Q: The target is a DUF6984 family protein from Sphingobacterium daejeonense, with this sequence: MENRNLNIQEVLFVESLLKDTVEWKKYILQLRTAKIIDLNVKYCLRFLLQEYNYNDIETFGSNMLQKQVIDLDSVPVLISLDLDRNGNLYELDVWKSDFSDISINIFDTKVVVVNRH

The starting minibinder is: SLEKELKRIVRKSVAKFPGIDFESPANRKWLRTVVEKKAEQGMGVKISEEVIEEIVEEVLAEIELEEALQ

The two are predicted to dock like this:
Amino acid sequence: MENRNLNIQEVLFVESLLKDTVEWKKYILQLRTAKIIDLNVKYCLRFLLQEYNYNDIETFGSNMLQKQVIDLDSVPVLISLDLDRNGNLYELDVWKSDFSDISINIFDTKVVVVNRH
Amino acid sequence: SLEKELKRIVRKSVAKFPGIDFESPANRKWLRTVVEKKAEQGMGVKISEEVIEEIVEEVLAEIELEEALQ
């Protein structure tokens, strides 16, 4: 089973989210050495960290942060960065609130992501 | 397994809306809709309303018990 590397746009986007977190240095290191498990869902990234082996339990623990961006049709796109049960990077979860297709390129540096209250 | 994946979706969804009271019937219905749509998006299959409801109720009960034990 072969997992892919993150591309530069993915790294820059996730790092931009992490800069507001308390443990951002830890997560940036994890991100830069991680692989991606392909979920076949656009913009969603499941991280496979370098220090994990194939026998590690891959399980959702908690949500670390939530942001949003408004798509061209005025519908919010919700962006969540989640941690596993060990407190390590787990998943970038991106979904449009009405579940229609996302028109904007979420990873584009021109997109303004804001805190979701 | 299907059950495991559905439970994961429910837990992720609940965790992202900590200010929402899921004892409210309207909010429970909303949660079932979110879980249904996320499951359809991620797995490519339609899950029956009965299965969604059963899983949602089971996970909410598990979370309530976990909170009572802290």

A: All structures and effects on binding here are a model's predictions, with nothing measured in the lab.

Q: What does the first step, R8D+Q41T, do?

A: It scores below the starting design, which remains the running best. Binder R8, in helix 1, sits near the target's like-charged R46, while Q41, in helix 2, only grazes target V41 and F99. Reversing the charge at position 8 might seem attractive, but the variant cannot be placed reliably, so neither swap can be judged alone.

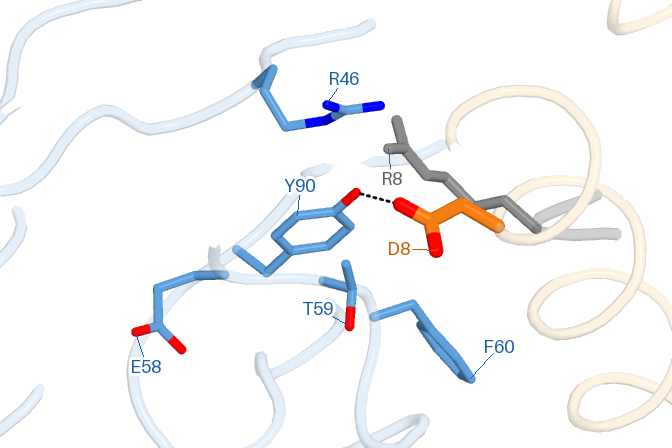
R8D is shown near target R46, T59 and F60, with the old side chain gray, the new one orange and target residues blue. In every panel, a dashed line is a polar contact in that particular model; the discussion ignores those that don't recur across predictions.

Q: And A15G+K16M+F17L, at the end of helix 1 and into the loop?

A: These are expected to hurt, and the model finds no dependable binding arrangement. Originally, A15 rests on target F60, K16 forms salt bridges with target D82 and D93, and F17 lies against target W95 and R116. Losing a methyl group, a charge and an aromatic ring together may strip away too much.

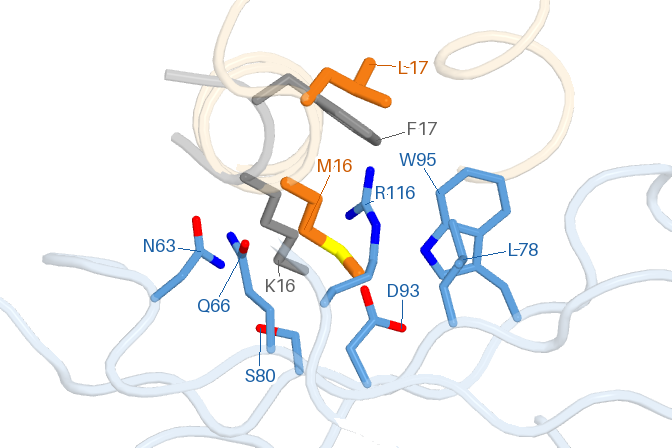
K16M and F17L are shown with target Q66, D93, W95 and R116.

Q: What about K16Y alone?

A: Predicted affinity increases sharply, making this the running best. Tyrosine gives up lysine's salt bridges but hydrogen-bonds to the same target aspartates, D82 and D93. It also presses against them, N63 and S80, and keeps the backbone hydrogen bond to target Q66. Binder K12 gains a salt bridge to D93 and leaves the vicinity of target R46, though binder K38 loses touch with target W95. A broad ring with a hydroxyl tip probably suits this polar patch of strands by covering it while still donating a hydrogen bond.

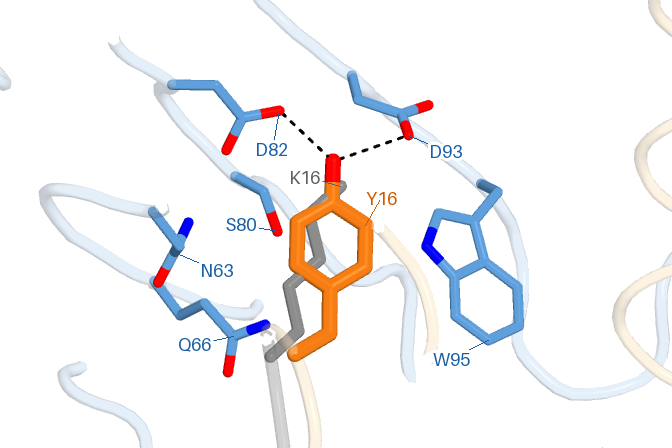
K16Y is shown among target N63, Q66, S80, D82 and D93.

Q: With Y16 in place, how does K12P fare?

A: It scores far below the running best, with no trustworthy placement on the target. K12 leans on target F60 and pairs with the acids E91 and D93. Proline has no charge to offer and cannot donate a helical backbone hydrogen bond, so it may disrupt both those contacts and helix 1 itself.

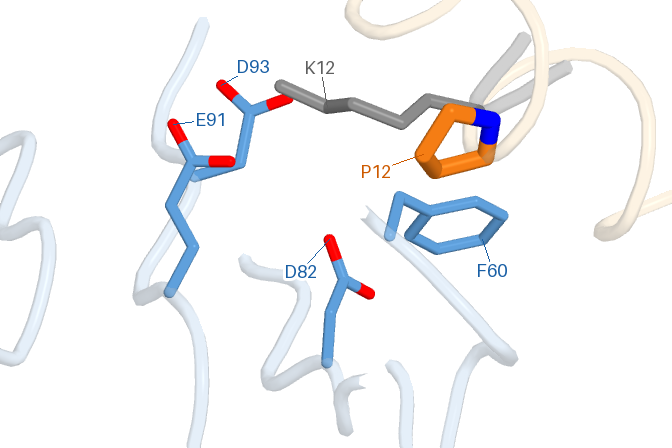
K12P, overlaid on the earlier design's pose, is shown with target F60, E91 and D93.

Q: What happens with K38Q+G42D in helix 2?

A: The pair underperforms badly in silico. K38 has a salt bridge to target D93 and touches F99, whereas glutamine merely brushes the target's W95 and F99. G42 skims target L39 and V41, and aspartate skims only V41. The lost ion pair or an acid beside hydrophobic residues could each be costly.

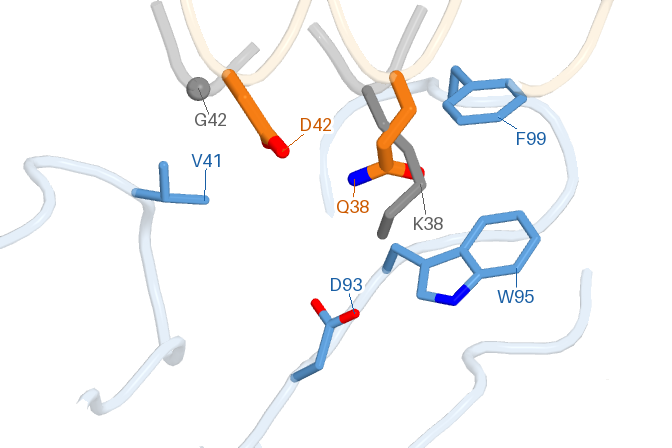
K38Q and G42D are shown with target V41, D93, W95 and F99.

Q: How about R8H+Y16L?

A: Predicted affinity decreases steeply. R8, which in the running best pairs with target E91 while lying near R46, becomes a histidine that touches target T59 and F60 and hydrogen-bonds to Y90. Binder E5 also gains a salt bridge to R46. But L16 lacks tyrosine's bonds to target D82 and D93 and lies against Q66 and W95 instead. That loss may outweigh the gains, though this step cannot separate the swaps.

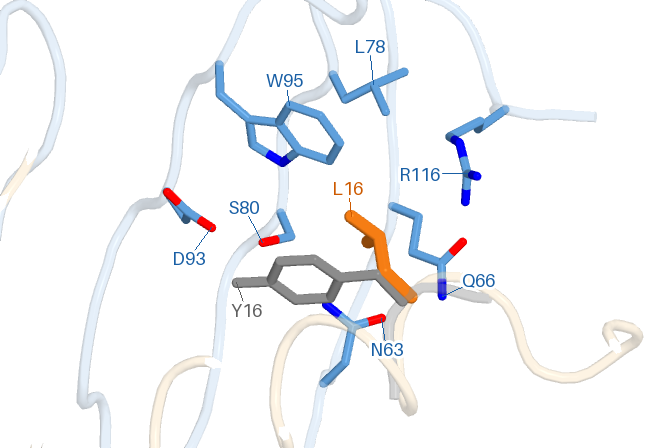
Y16L is shown with target N63, Q66, D93, W95 and R116.

Q: What comes of R8K+K12F+F17I?

A: They are expected to hurt a great deal, and the binder's position becomes uncertain. Position 8 stays positive, but phenylalanine cannot reproduce K12's salt bridges to target E91 and D93, and isoleucine removes the ring that meets target W95 and R116. Either loss could matter.

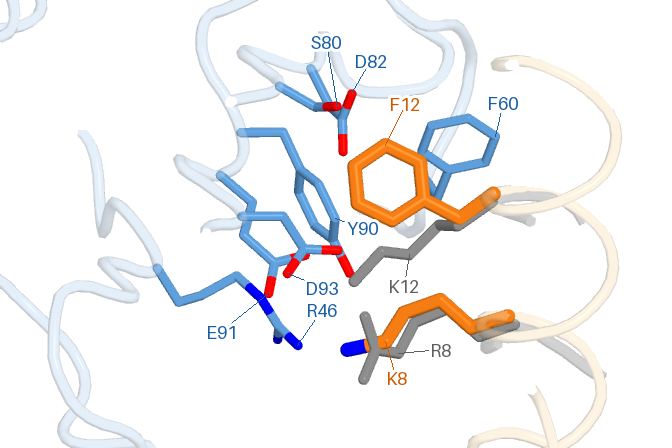
K12F and R8K, overlaid on the earlier design's pose, are shown with target R46, F60, E91 and D93.

Q: And R8I+I9L+E57Q?

A: This set outperforms the running best in silico and replaces it. I8 rests against target T59, giving up arginine's salt bridge to E91 but also its closeness to the positive R46. Binder K38 regains contact with target W95. Position 9 and position 57, in helix 3, have no lasting contact with the target before or after. Trading mixed electrostatics for a nonpolar contact is a plausible benefit, but credit belongs to the set as a whole.

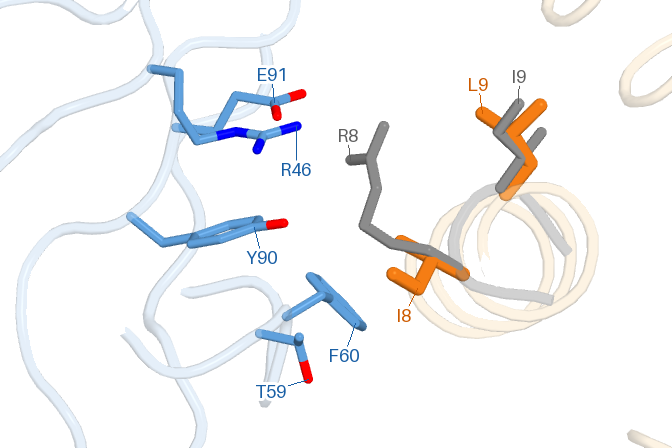
R8I and I9L are shown with target R46, T59, F60 and E91.

Q: What does A15H+Y16I do to that design?

A: It scores well below it. H15 keeps alanine's contact with target F60, reaches S62 and N63, and hydrogen-bonds to the N63 backbone. I16 touches target N63 and W95 but loses the bonds to Q66, D82 and D93, and binder R11 ends up near the like-charged target R85. Histidine's additions apparently do not make up for what is lost.

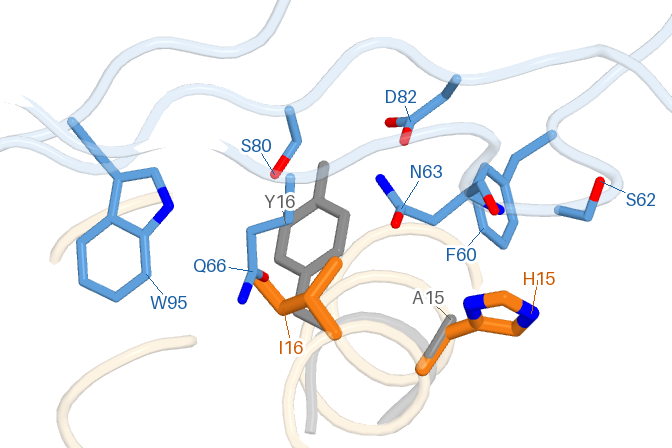
Y16I and A15H are shown with target F60, S62, N63, D82 and W95.

Q: How does I8V+K38M+Q41L compare?

A: Predicted affinity decreases. The smaller V8 only grazes target T59 and its neighbors. M38 still lies on target W95 but cannot form a salt bridge with D93. L41 loses the hydrogen bond that Q41 makes to the target F99 backbone in the running best. Each swap gives something up, so the blame cannot be assigned to one.

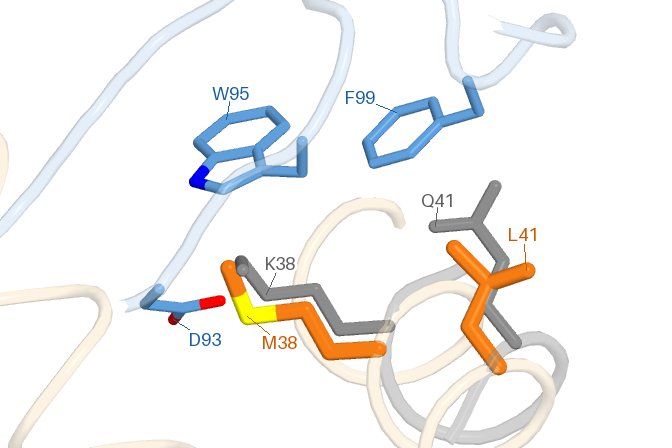
K38M and Q41L are shown with target D93, W95 and F99.

Q: What about Y16E?

A: It is expected to hurt severely. Glutamate keeps the backbone bond to target Q66 and the contact with S80, but it puts a negative charge beside D82 and D93, where tyrosine makes hydrogen bonds. Repulsion and the missing ring likely both contribute, and a new contact between binder F17 and target L78 does not compensate.

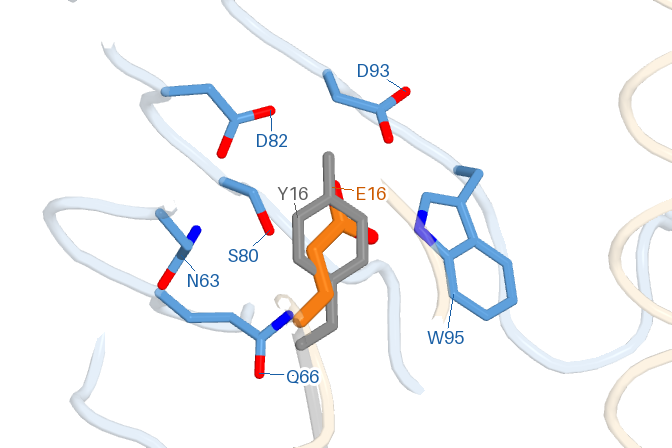
Y16E is shown with target Q66, S80, D82 and D93.

Q: And Y16L by itself?

A: It underperforms by a wide margin in silico. Leucine touches target Q66 and W95, and its backbone bonds to R116, but tyrosine's hydrogen bonds to D82 and D93 are gone. Binder K12 also loses its salt bridge to D93 and sits near target R46 again. Hydrophobic bulk evidently is not enough here, and this swap could account for the drop with R8H+Y16L.

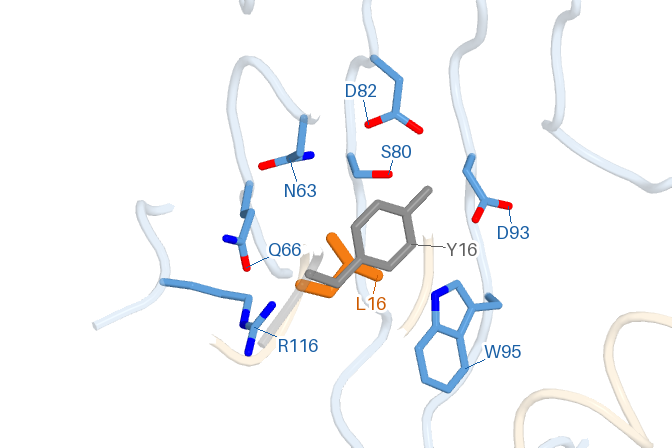
Y16L is shown among target Q66, D82, D93, W95 and R116.

Q: What is the result of A15N+Y16E+Q41N?

A: The combination scores far below the running best. N15 touches target F60, as alanine does. E16 hydrogen-bonds to target S80 but again lies near the negative D93, which loses its salt bridge with binder K12. The shorter N41 gives up the bond to the target F99 backbone. Since Y16E alone causes a large drop, little can be inferred about the asparagines.

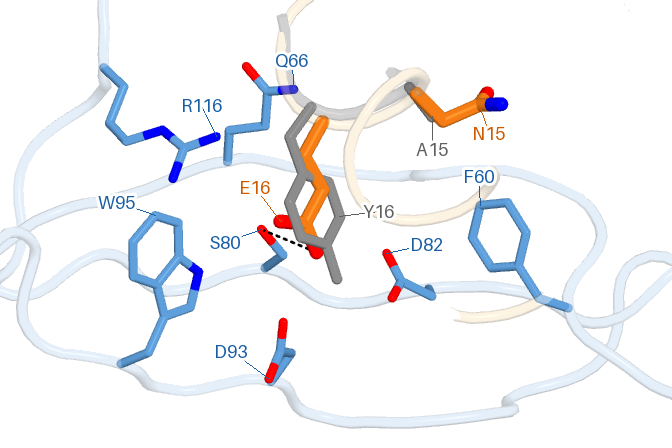
Y16E and A15N are shown with target F60, S80, D82 and D93.

Q: How does W30F+G42L, in helix 2, turn out?

A: It is expected to help and becomes the running best. Where glycine hardly reaches target L39 and V41, leucine settles against both. A nonpolar side chain suits these hydrophobic loop residues, and leucine also favors a helix more than glycine does. Neither W30 nor F30 has persistent contact with the target, so G42L offers the more visible explanation, although it is not tested alone.

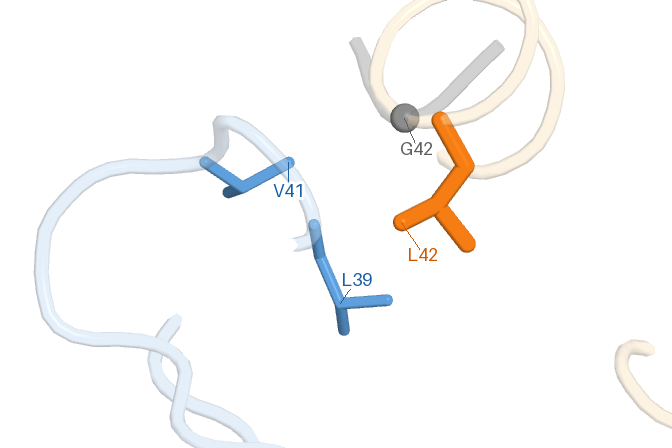
G42L is shown with target L39 and V41.

Q: What does I47V do from there?

A: Predicted affinity is essentially unchanged, and the running best keeps I47. This binder loop position stays off the interface with either side chain, so removing a methyl group plausibly matters little.

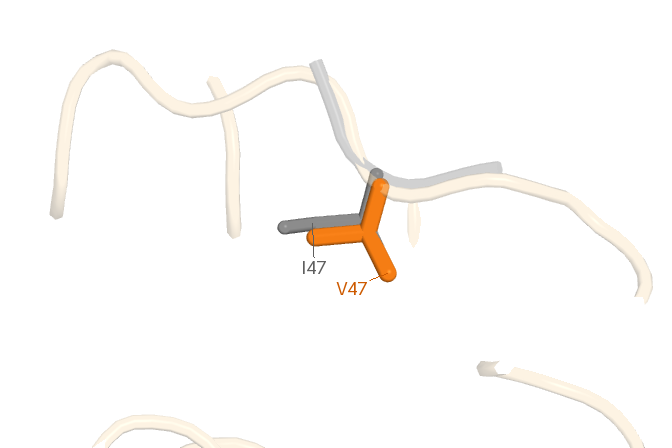
I47V is shown with no target residue close enough to draw.

Q: And Q41R?

A: It scores about level with the running best and is not kept. In this design Q41 only brushes target V41 and F99, while arginine hydrogen-bonds to the target V94 backbone and lies against W95. The extra contacts bring no clear predicted gain, and the contacts alone do not explain why.

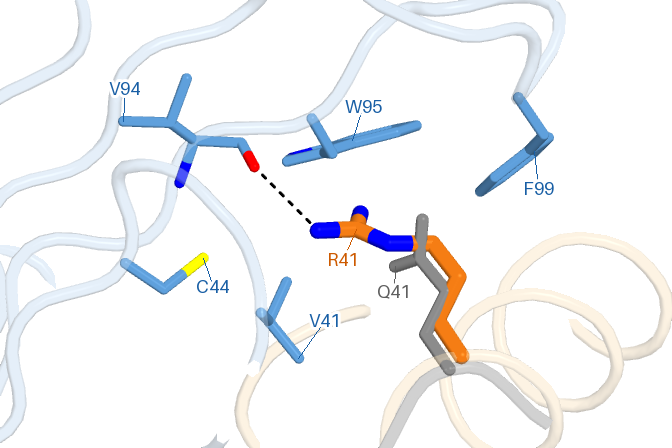
Q41R is shown with target V41, V94, W95 and F99.

Q: What about K38Y?

A: Predicted affinity decreases greatly. Tyrosine touches and hydrogen-bonds to target D93 and W95, but lysine's salt bridge to D93 disappears. Binder V34 also loses contact with W95, and binder L42 with target L39. The charge probably matters, and the ring may displace helix 2. The same swap that helps at position 16 does not transfer, even beside the same aspartate.

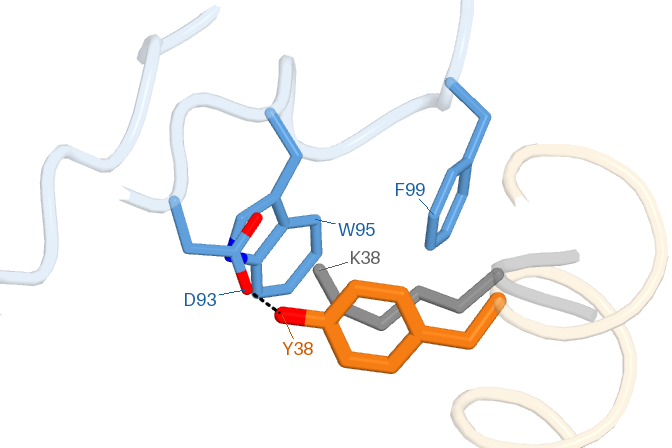
K38Y is shown with target D93, W95 and F99.

Q: How does K12R+Y16V fare?

A: It underperforms heavily in silico. R12 preserves the contact with target F60 and the salt bridges to E91 and D93, though it approaches the positive R46. Of tyrosine's interactions, V16 retains only a backbone bond to target R116. Binder A15, F17 and L42 lose contact with target F60, R116 and L39, respectively. Losing tyrosine is the likelier cause, given the other results at position 16, but K12R may contribute.

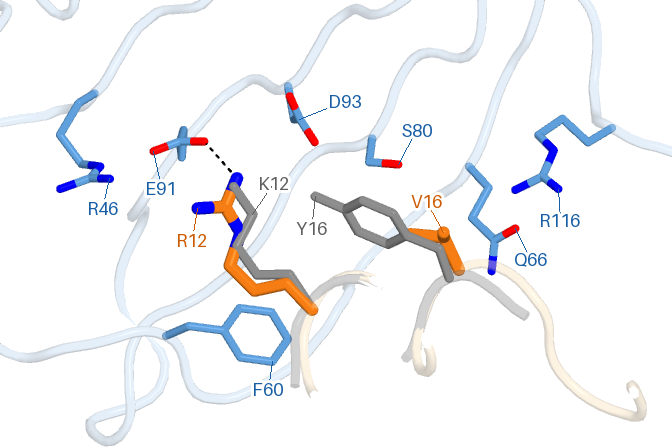
Y16V and K12R are shown with target R46, F60, E91, D93 and R116.

Q: Which design is best overall?

A: The one carrying K16Y, R8I+I9L+E57Q and W30F+G42L. It scores far above the start, and its interface is predicted with confidence. Its sequence is: SLEKELKILVRKSVAYFPGIDFESPANRKFLRTVVEKKAEQLMGVKISEEVIEEIVQEVLAEIELEEALQ

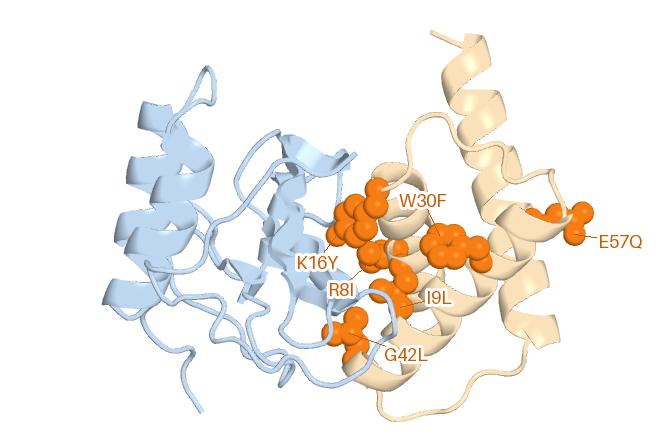
The final complex is shown with the target pale blue, the binder pale orange and side chains that differ from the start as orange spheres.

Q: What does this target want from a binder?

A: The predictions most clearly favor tyrosine at binder position 16, covering target N63, Q66 and S80 and hydrogen-bonding to D82 and D93. They also favor positive side chains facing the target's acids, with K12 pairing with E91 and D93, and K38 with D93.

Around that polar center, the favored design makes nonpolar contacts: I8 on target T59, L42 on L39 and V41, A15 on F60, and F17 and V34 on W95. The side chains of binder R11 and K37 add contact with target F60 and F99, respectively. Support for these individual choices is weaker, since none is tested alone. Positions 41 and 47 tolerate arginine and valine without gaining from them.

The predictions argue against an acid or an aliphatic side chain at 16, proline at 12 and giving up the charge at 38. They also hint that positive charge near target R46 and an acid beside target L39 and V41 are best avoided.